Interviewer: The target is a bacterial HNH endonuclease signature motif containing protein, possibly a single domain of it: MSDDRYVREVDDDALRREKVRARELRQTSWWRRRIAAGLCHYCRRVVGAKALTLDHVVPLVRGGRSIRANMVPACKDCNNKKHSLLAWEWQAYLDQLDRSVDS

The starting minibinder is: SREARLRAFGTQVLEELLPDPEVTTEAEQERIFLSIMAAEGITDEAEARRLFRELLREIRAAQ

A model of the two together, with the target as the first chain:
């Protein structure tokens, strides 16, 4: 089977370590403050802290890291869309969003 | 401005990557940087590579 050229981004041990890092960061005051406003990173709607999930902007399986810059609060709707859409569809969705709240 | 926000975000990314003992080469730092920038909508790879080099130079000069 010629499969070694498909994936070199993340091995299983590295993936496990990144998941541990994410769990640890999720337990910190940094994450609590990050979700306190209840604001989804992507759509900018206020949904409440309990309705937010931690999303890796670049997924860990794609070589993303569990660093604060790659970890954002996402509402259920955006999280579902990101996981179900193709990368170009997800980007098109983001381009259509009114992200003017901070502009 | 867009440019100021982009540079601030890129700096945040690099400040977390540079001390990470599991990201050991500049090439790997660049790859991760580019992937995060692209995922946040910065799809012009040449622009992102230029930003990476500029910010890295600035961070090193400040040390």

Every structure here is modelled, and every effect on binding is predicted rather than measured.

The first round makes the binder replacements I36L and E40I in helix 2. I36 rests against target V58 and N70, while E40 hydrogen-bonds to target H41 and touches V57. Good or bad for binding?

Designer: Bad, by prediction. L36 keeps the same partners, but I40 only grazes target V57, and binder A39 loses that residue. The missing hydrogen bond may matter, though either replacement could contribute. The start remains the incumbent.

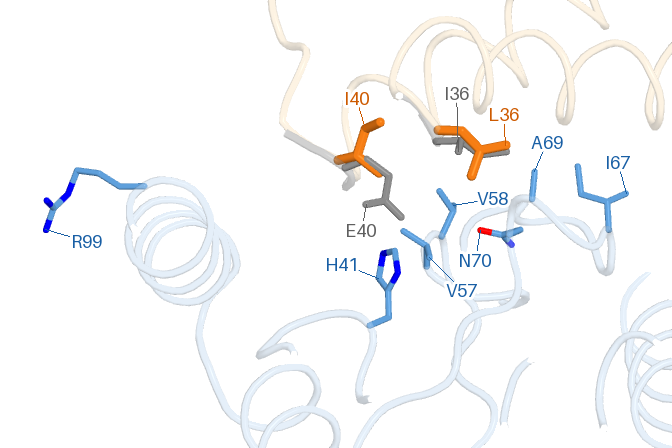
I36L and E40I, with old side chains gray, new ones orange, and target residues including H41, V57, V58 and N70 blue. Each close-up shows one of several predicted models, with close polar atoms joined by dashes; the text goes by what most predictions agree on, which may be fewer bonds.

Interviewer: Does E40Y alone, offering target H41 an aromatic ring, make this binder stickier?

Designer: No, it is predicted to be far less sticky, with no reliable binding position. Tyrosine may be a poor substitute for the carboxylate beside that histidine.

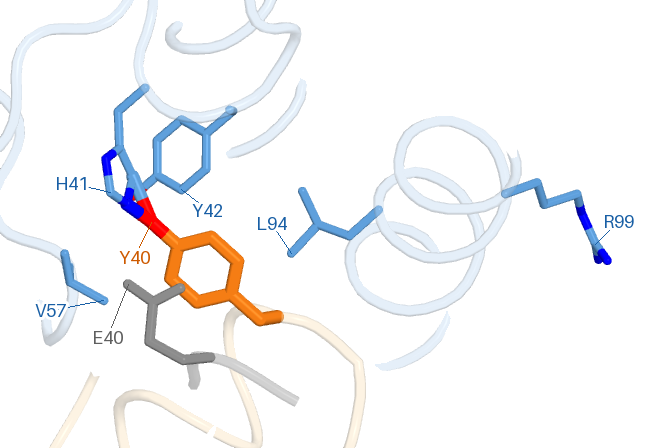
E40Y near target H41, Y42 and V57.

Interviewer: Is I36K, at the contact with target V58 and N70, likely to hurt the interaction?

Designer: Yes, it is expected to hurt badly. The binder's placement becomes uncertain, perhaps because burying a charge against valine is costly.

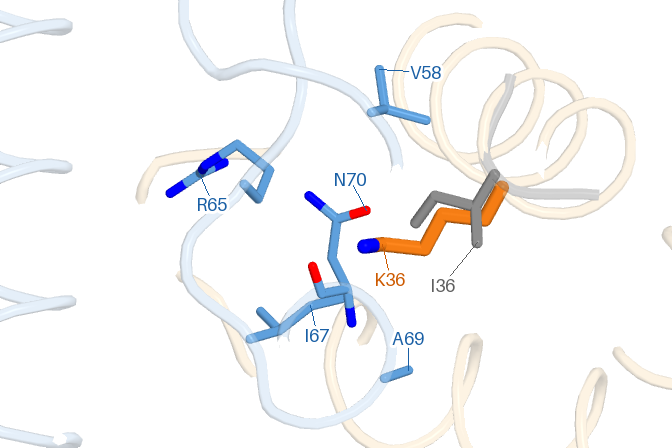
I36K laid onto the earlier pose, near target V58 and N70.

Interviewer: Binder R31, in helix 2, has no lasting target contact. R31L comes with E40V at the target H41 contact. Good or bad?

Designer: Very bad in the prediction, which yields no dependable complex. Losing the glutamate is a plausible cause, but the effects aren't separated.

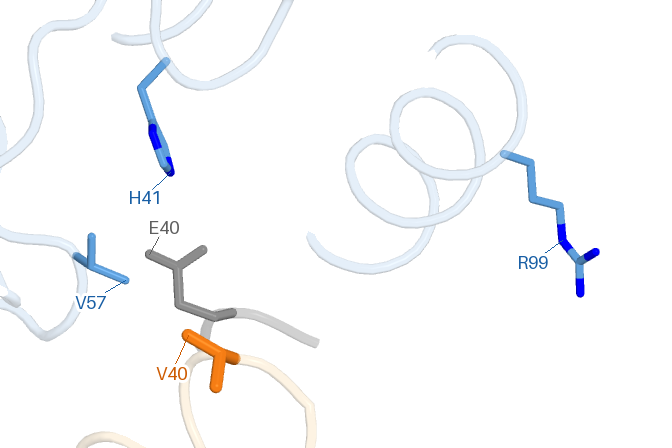
E40V near target H41 and V57.

Interviewer: Binder A38, also in helix 2, just brushes target Q91. Does A38Q make the binder stickier?

Designer: Yes, stickier as modelled, so A38Q joins the incumbent. Glutamine also only brushes Q91, so the contacts don't explain the gain.

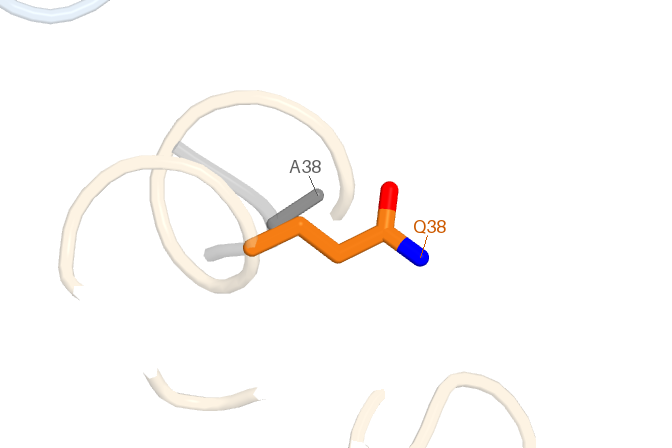
A38Q, with no target residue close enough to draw.

Interviewer: Binder A39 lies against target V57, and E40 against H41 and V57. Are A39V and E40I likely to hurt?

Designer: No, the predicted interaction stays about the same, and neither is kept. The binder shifts: V39 meets target V57 and V58 and makes a backbone hydrogen bond to Q91, while I40 meets target Y42 and V57. Helix 1 changes partners too, with binder R5 forming a salt bridge to target D98. These gains may offset the lost glutamate.

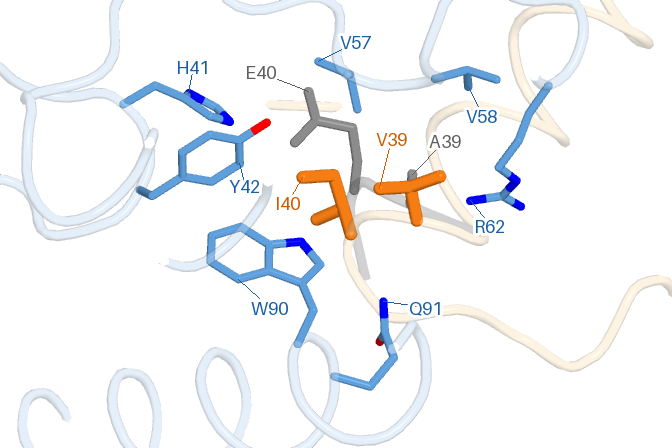
A39V and E40I near target Y42, V57, V58 and Q91.

Interviewer: Binder V13, in helix 1, touches target A69. Good or bad: V13S with E40I, again removing the bond to target H41?

Designer: Very bad, computationally, with no settled binding arrangement. Serine may weaken a nonpolar contact just as the hydrogen bond disappears.

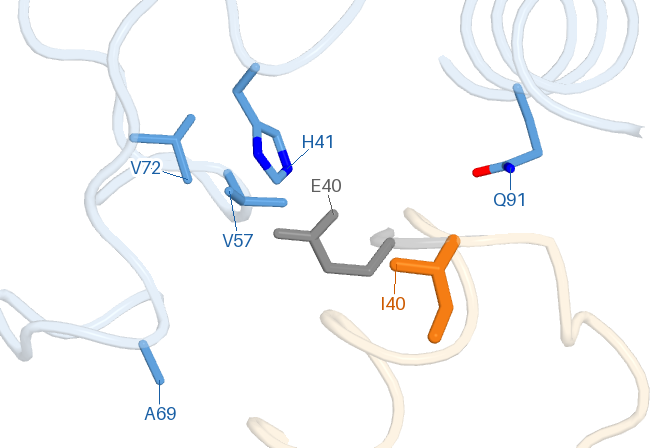
E40I laid onto the earlier pose, near target H41 and V57.

Interviewer: With Q38 present, does E40Y at the contact with target H41 and V57 make the binder stickier?

Designer: No, it is again predicted to be far less sticky and cannot be reliably placed. Q38 apparently does not compensate.

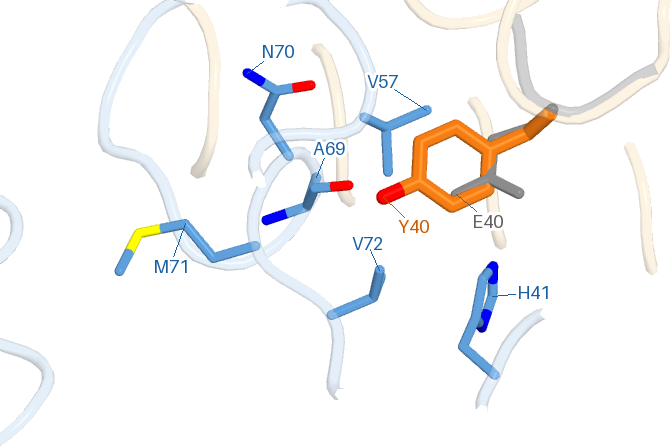
E40Y laid onto the earlier pose, near target H41, V57 and V72.

Interviewer: Binder S35, in helix 2, sits against target V58. Is S35E likely to hurt?

Designer: Yes, severely, according to the prediction. No trustworthy complex emerges. A longer, charged side chain probably fits poorly against that valine.

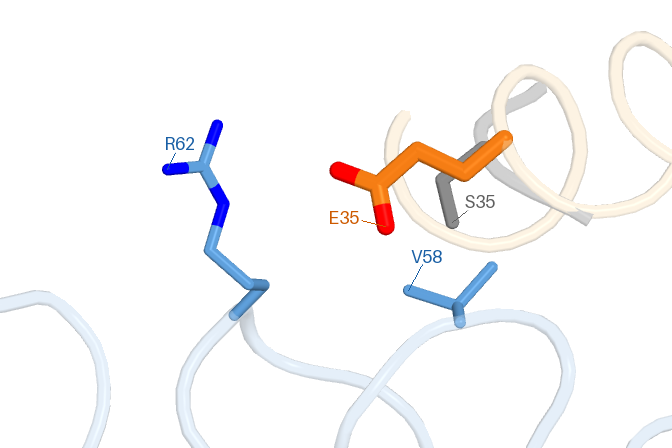
S35E laid onto the earlier pose, near target V58 and R62.

Interviewer: Good or bad: Q38H, where the binder's glutamine only skims target Q91?

Designer: Good, by prediction, and H38 enters the incumbent. It hydrogen-bonds to target R5 and leans on target Y6. A ring able to do both likely suits that patch.

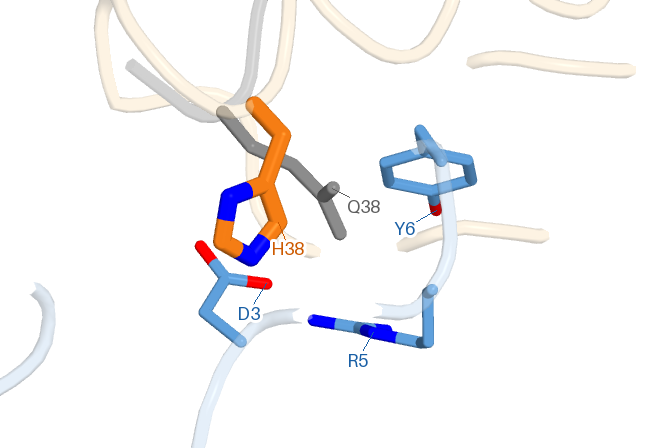
Q38H near target D3, R5 and Y6.

Interviewer: Binder loop residue D20 forms salt bridges with target R21 and R65, and L34 in helix 2 touches target Y6. Do D20N and L34M make it stickier?

Designer: No, far less sticky as modelled. Neutral N20 only grazes target R21 and I67, and M34 has no stable partner. Target R65 now pairs with binder E28 but also lies near the positive binder R31. Lost charge pairing and lost packing could both contribute.

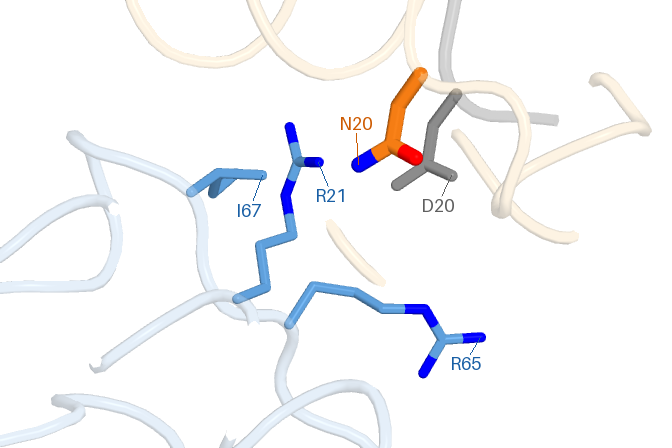
D20N near target R21, R65 and I67.

Interviewer: Binder S35 touches target Y6 and V58, and A39 touches target V57. Are S35A and A39H likely to hurt?

Designer: No, they are predicted to help, and both are carried forward. A35 hardly reaches target V58, while H39 spreads over target V57, V58 and P59 and makes a backbone hydrogen bond to Q91. The binder shifts: its F9, Q12 and V13 leave target A69, F9 finds target H41, and its R2 and R5 reach target D98. Broader packing and the new position may explain the gain, but neither replacement is isolated.

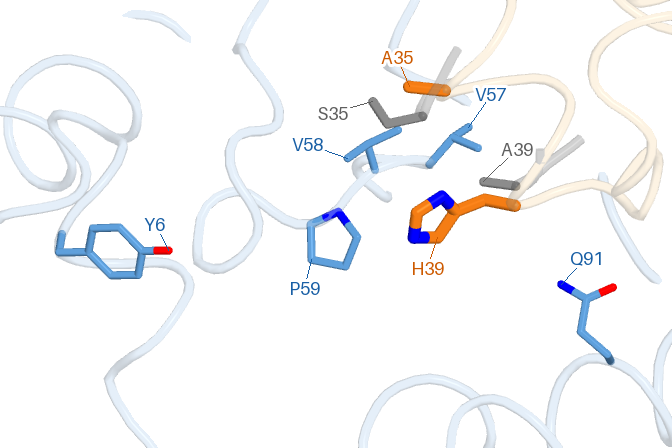
S35A and A39H near target V57, V58, P59 and Q91.

Interviewer: Binder I36 now nestles among target V57, A69 and N70. Good or bad: I36S?

Designer: Very bad in the prediction, leaving the placement unresolved. Small, polar serine probably cannot fill that largely nonpolar space.

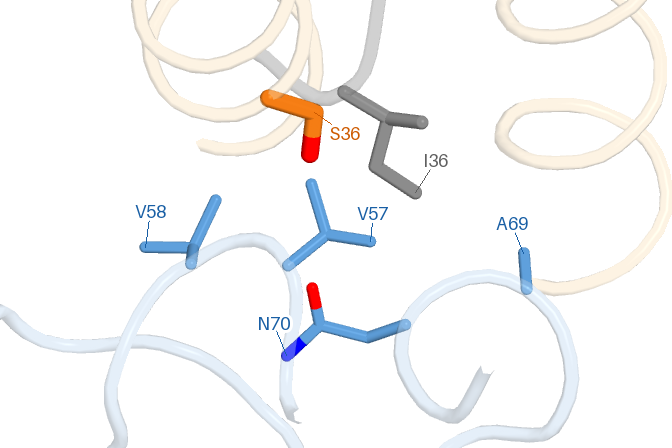
I36S near target V57, A69 and N70.

Interviewer: Does I36L, at that same contact, make the binder stickier?

Designer: No, it is computed to be far less sticky. L36 meets target V58 and N70, and the binder shifts, regaining earlier contacts with target A69 and I67 while losing target D98 and its F9 contact with target H41. Leucine is as large as isoleucine, so the branching likely matters.

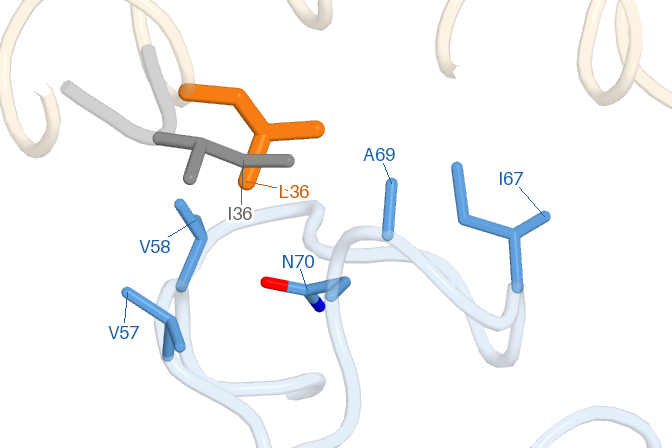
I36L near target V57, V58, A69 and N70.

Interviewer: Binder A35 has only a glancing contact with target V58. Is A35W likely to hurt?

Designer: Yes, the predicted loss is large. W35 lies against target V58 and R62, but helix 1 again lets go of target D98 and H41. The bulky ring may push the binder out of position.

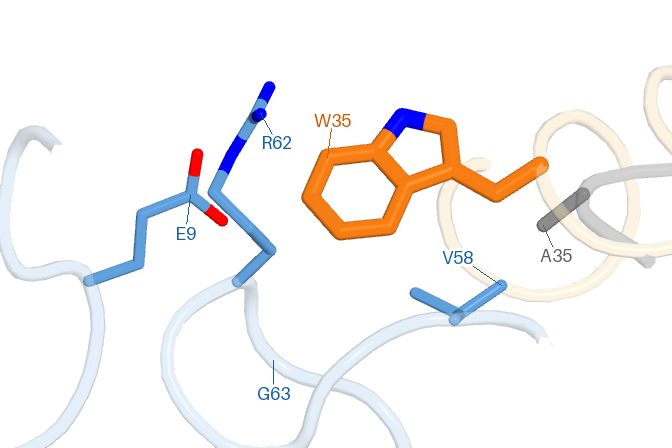
A35W near target V58 and R62.

Interviewer: Binder loop residue E22 forms a salt bridge with target R21, and E40 still bonds to target H41. Good or bad: E22D with E40M?

Designer: Very bad, as modelled. D22 keeps the bridge but sits near the negative target E18, M40 has no lasting contact, and binder E16 loses its bridge to target R34. Repulsion and the missing hydrogen bond may both count.

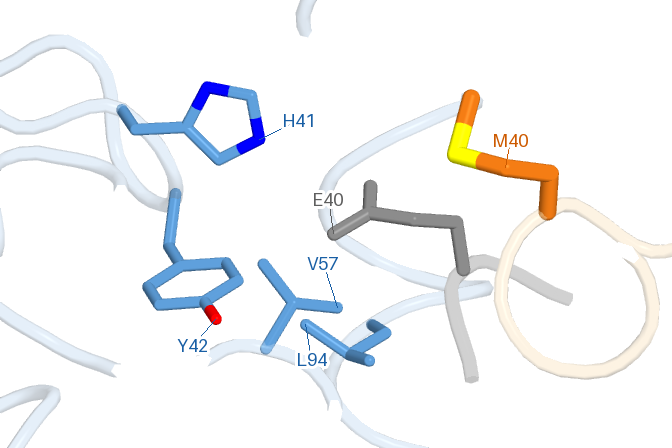
E40M near target H41, Y42 and V57.

Interviewer: Does E40V alone, at the contact with target H41 and V57, make the binder stickier?

Designer: No, far less sticky by prediction. V40 merely skims target Y42, V57 and L94. It cannot replace the side-chain hydrogen bond and seems too short to compensate through packing.

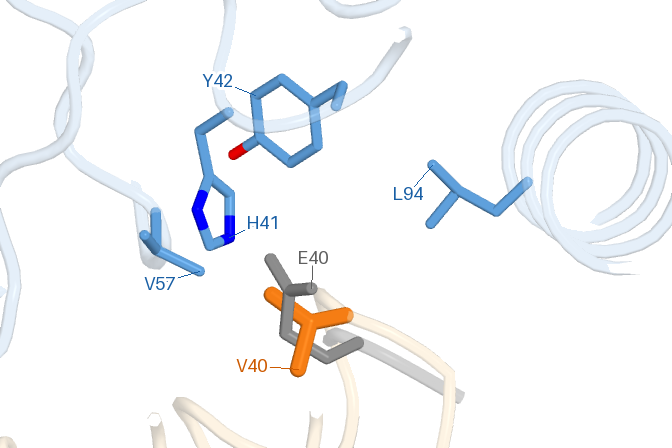
E40V near target Y42, V57 and L94.

Interviewer: Binder R2, in helix 1, rests on target D98. Is R2M likely to hurt when paired with E40Y at the target H41 contact?

Designer: Yes, the pair is expected to hurt greatly. M2 still touches target D98, and Y40 meets target H41 and Y42 without the hydrogen bond. Binder E16 also loses target R34. Together with the earlier tyrosine rounds, this suggests that aromatic packing cannot stand in for glutamate.

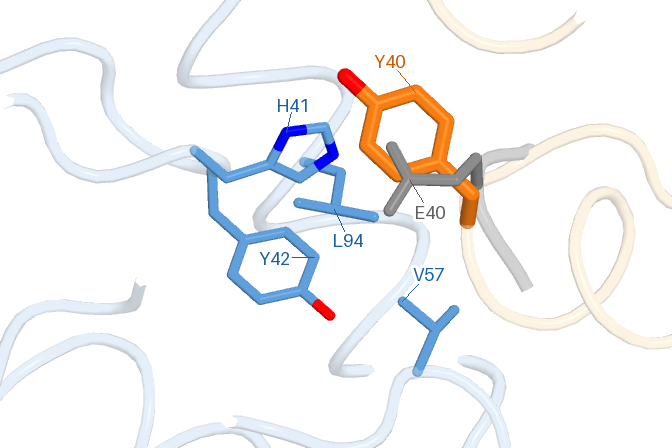
E40Y near target H41, Y42 and L94.

Interviewer: Binder Q12, in helix 1, brushes target R34, while loop residue P19 has no regular partner. Good or bad: Q12R with P19E?

Designer: Neither good nor bad in the prediction, so the incumbent stays. R12 lies against target R34 despite their like charges, binder E16 loses its bridge there, and E19 remains unengaged. Added packing may balance the poorer electrostatics.

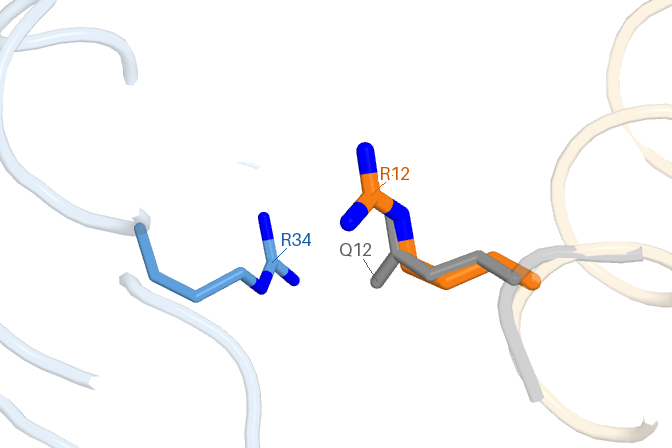
Q12R beside target R34.

Interviewer: Which design comes out best overall?

Designer: The one carrying S35A, A38H and A39H, predicted to be far better than the start, with a confidently modelled interface: SREARLRAFGTQVLEELLPDPEVTTEAEQERIFLAIMHHEGITDEAEARRLFRELLREIRAAQ

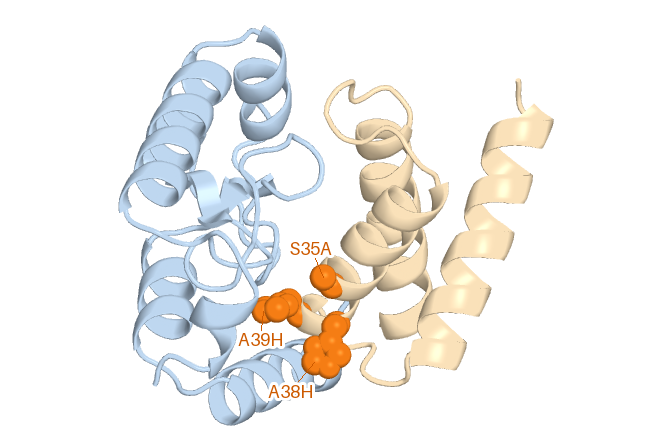
The whole final complex, with the target pale blue, the binder pale orange, and side chains that differ from the start as orange spheres.

Interviewer: What does this target want from a binder?

Designer: The predictions favor a helix 2 fitted closely to the target's loops. That means isoleucine at binder position 36 against target V57, A69 and N70, histidine at 39 across target V57 to P59 together with a small residue at 35, and glutamate at 40 bonding to target H41. Histidine at 38 helps when introduced, although its contacts are absent from the final interface.

Around that core, nonpolar binder residues add packing: F9 on target H41 and V72, L17 on target A69, and I32 on target I67. Complementary charges place binder R2 and R5 at target D98, E16 at target R34, and E22 at target R21, though no round isolates these contributions.

The predictions disfavor lysine, serine and even leucine at binder position 36, and glutamate or tryptophan at 35. They also disfavor nonpolar or aromatic replacements at 40, which break even only when isoleucine accompanies A39V and the binder shifts.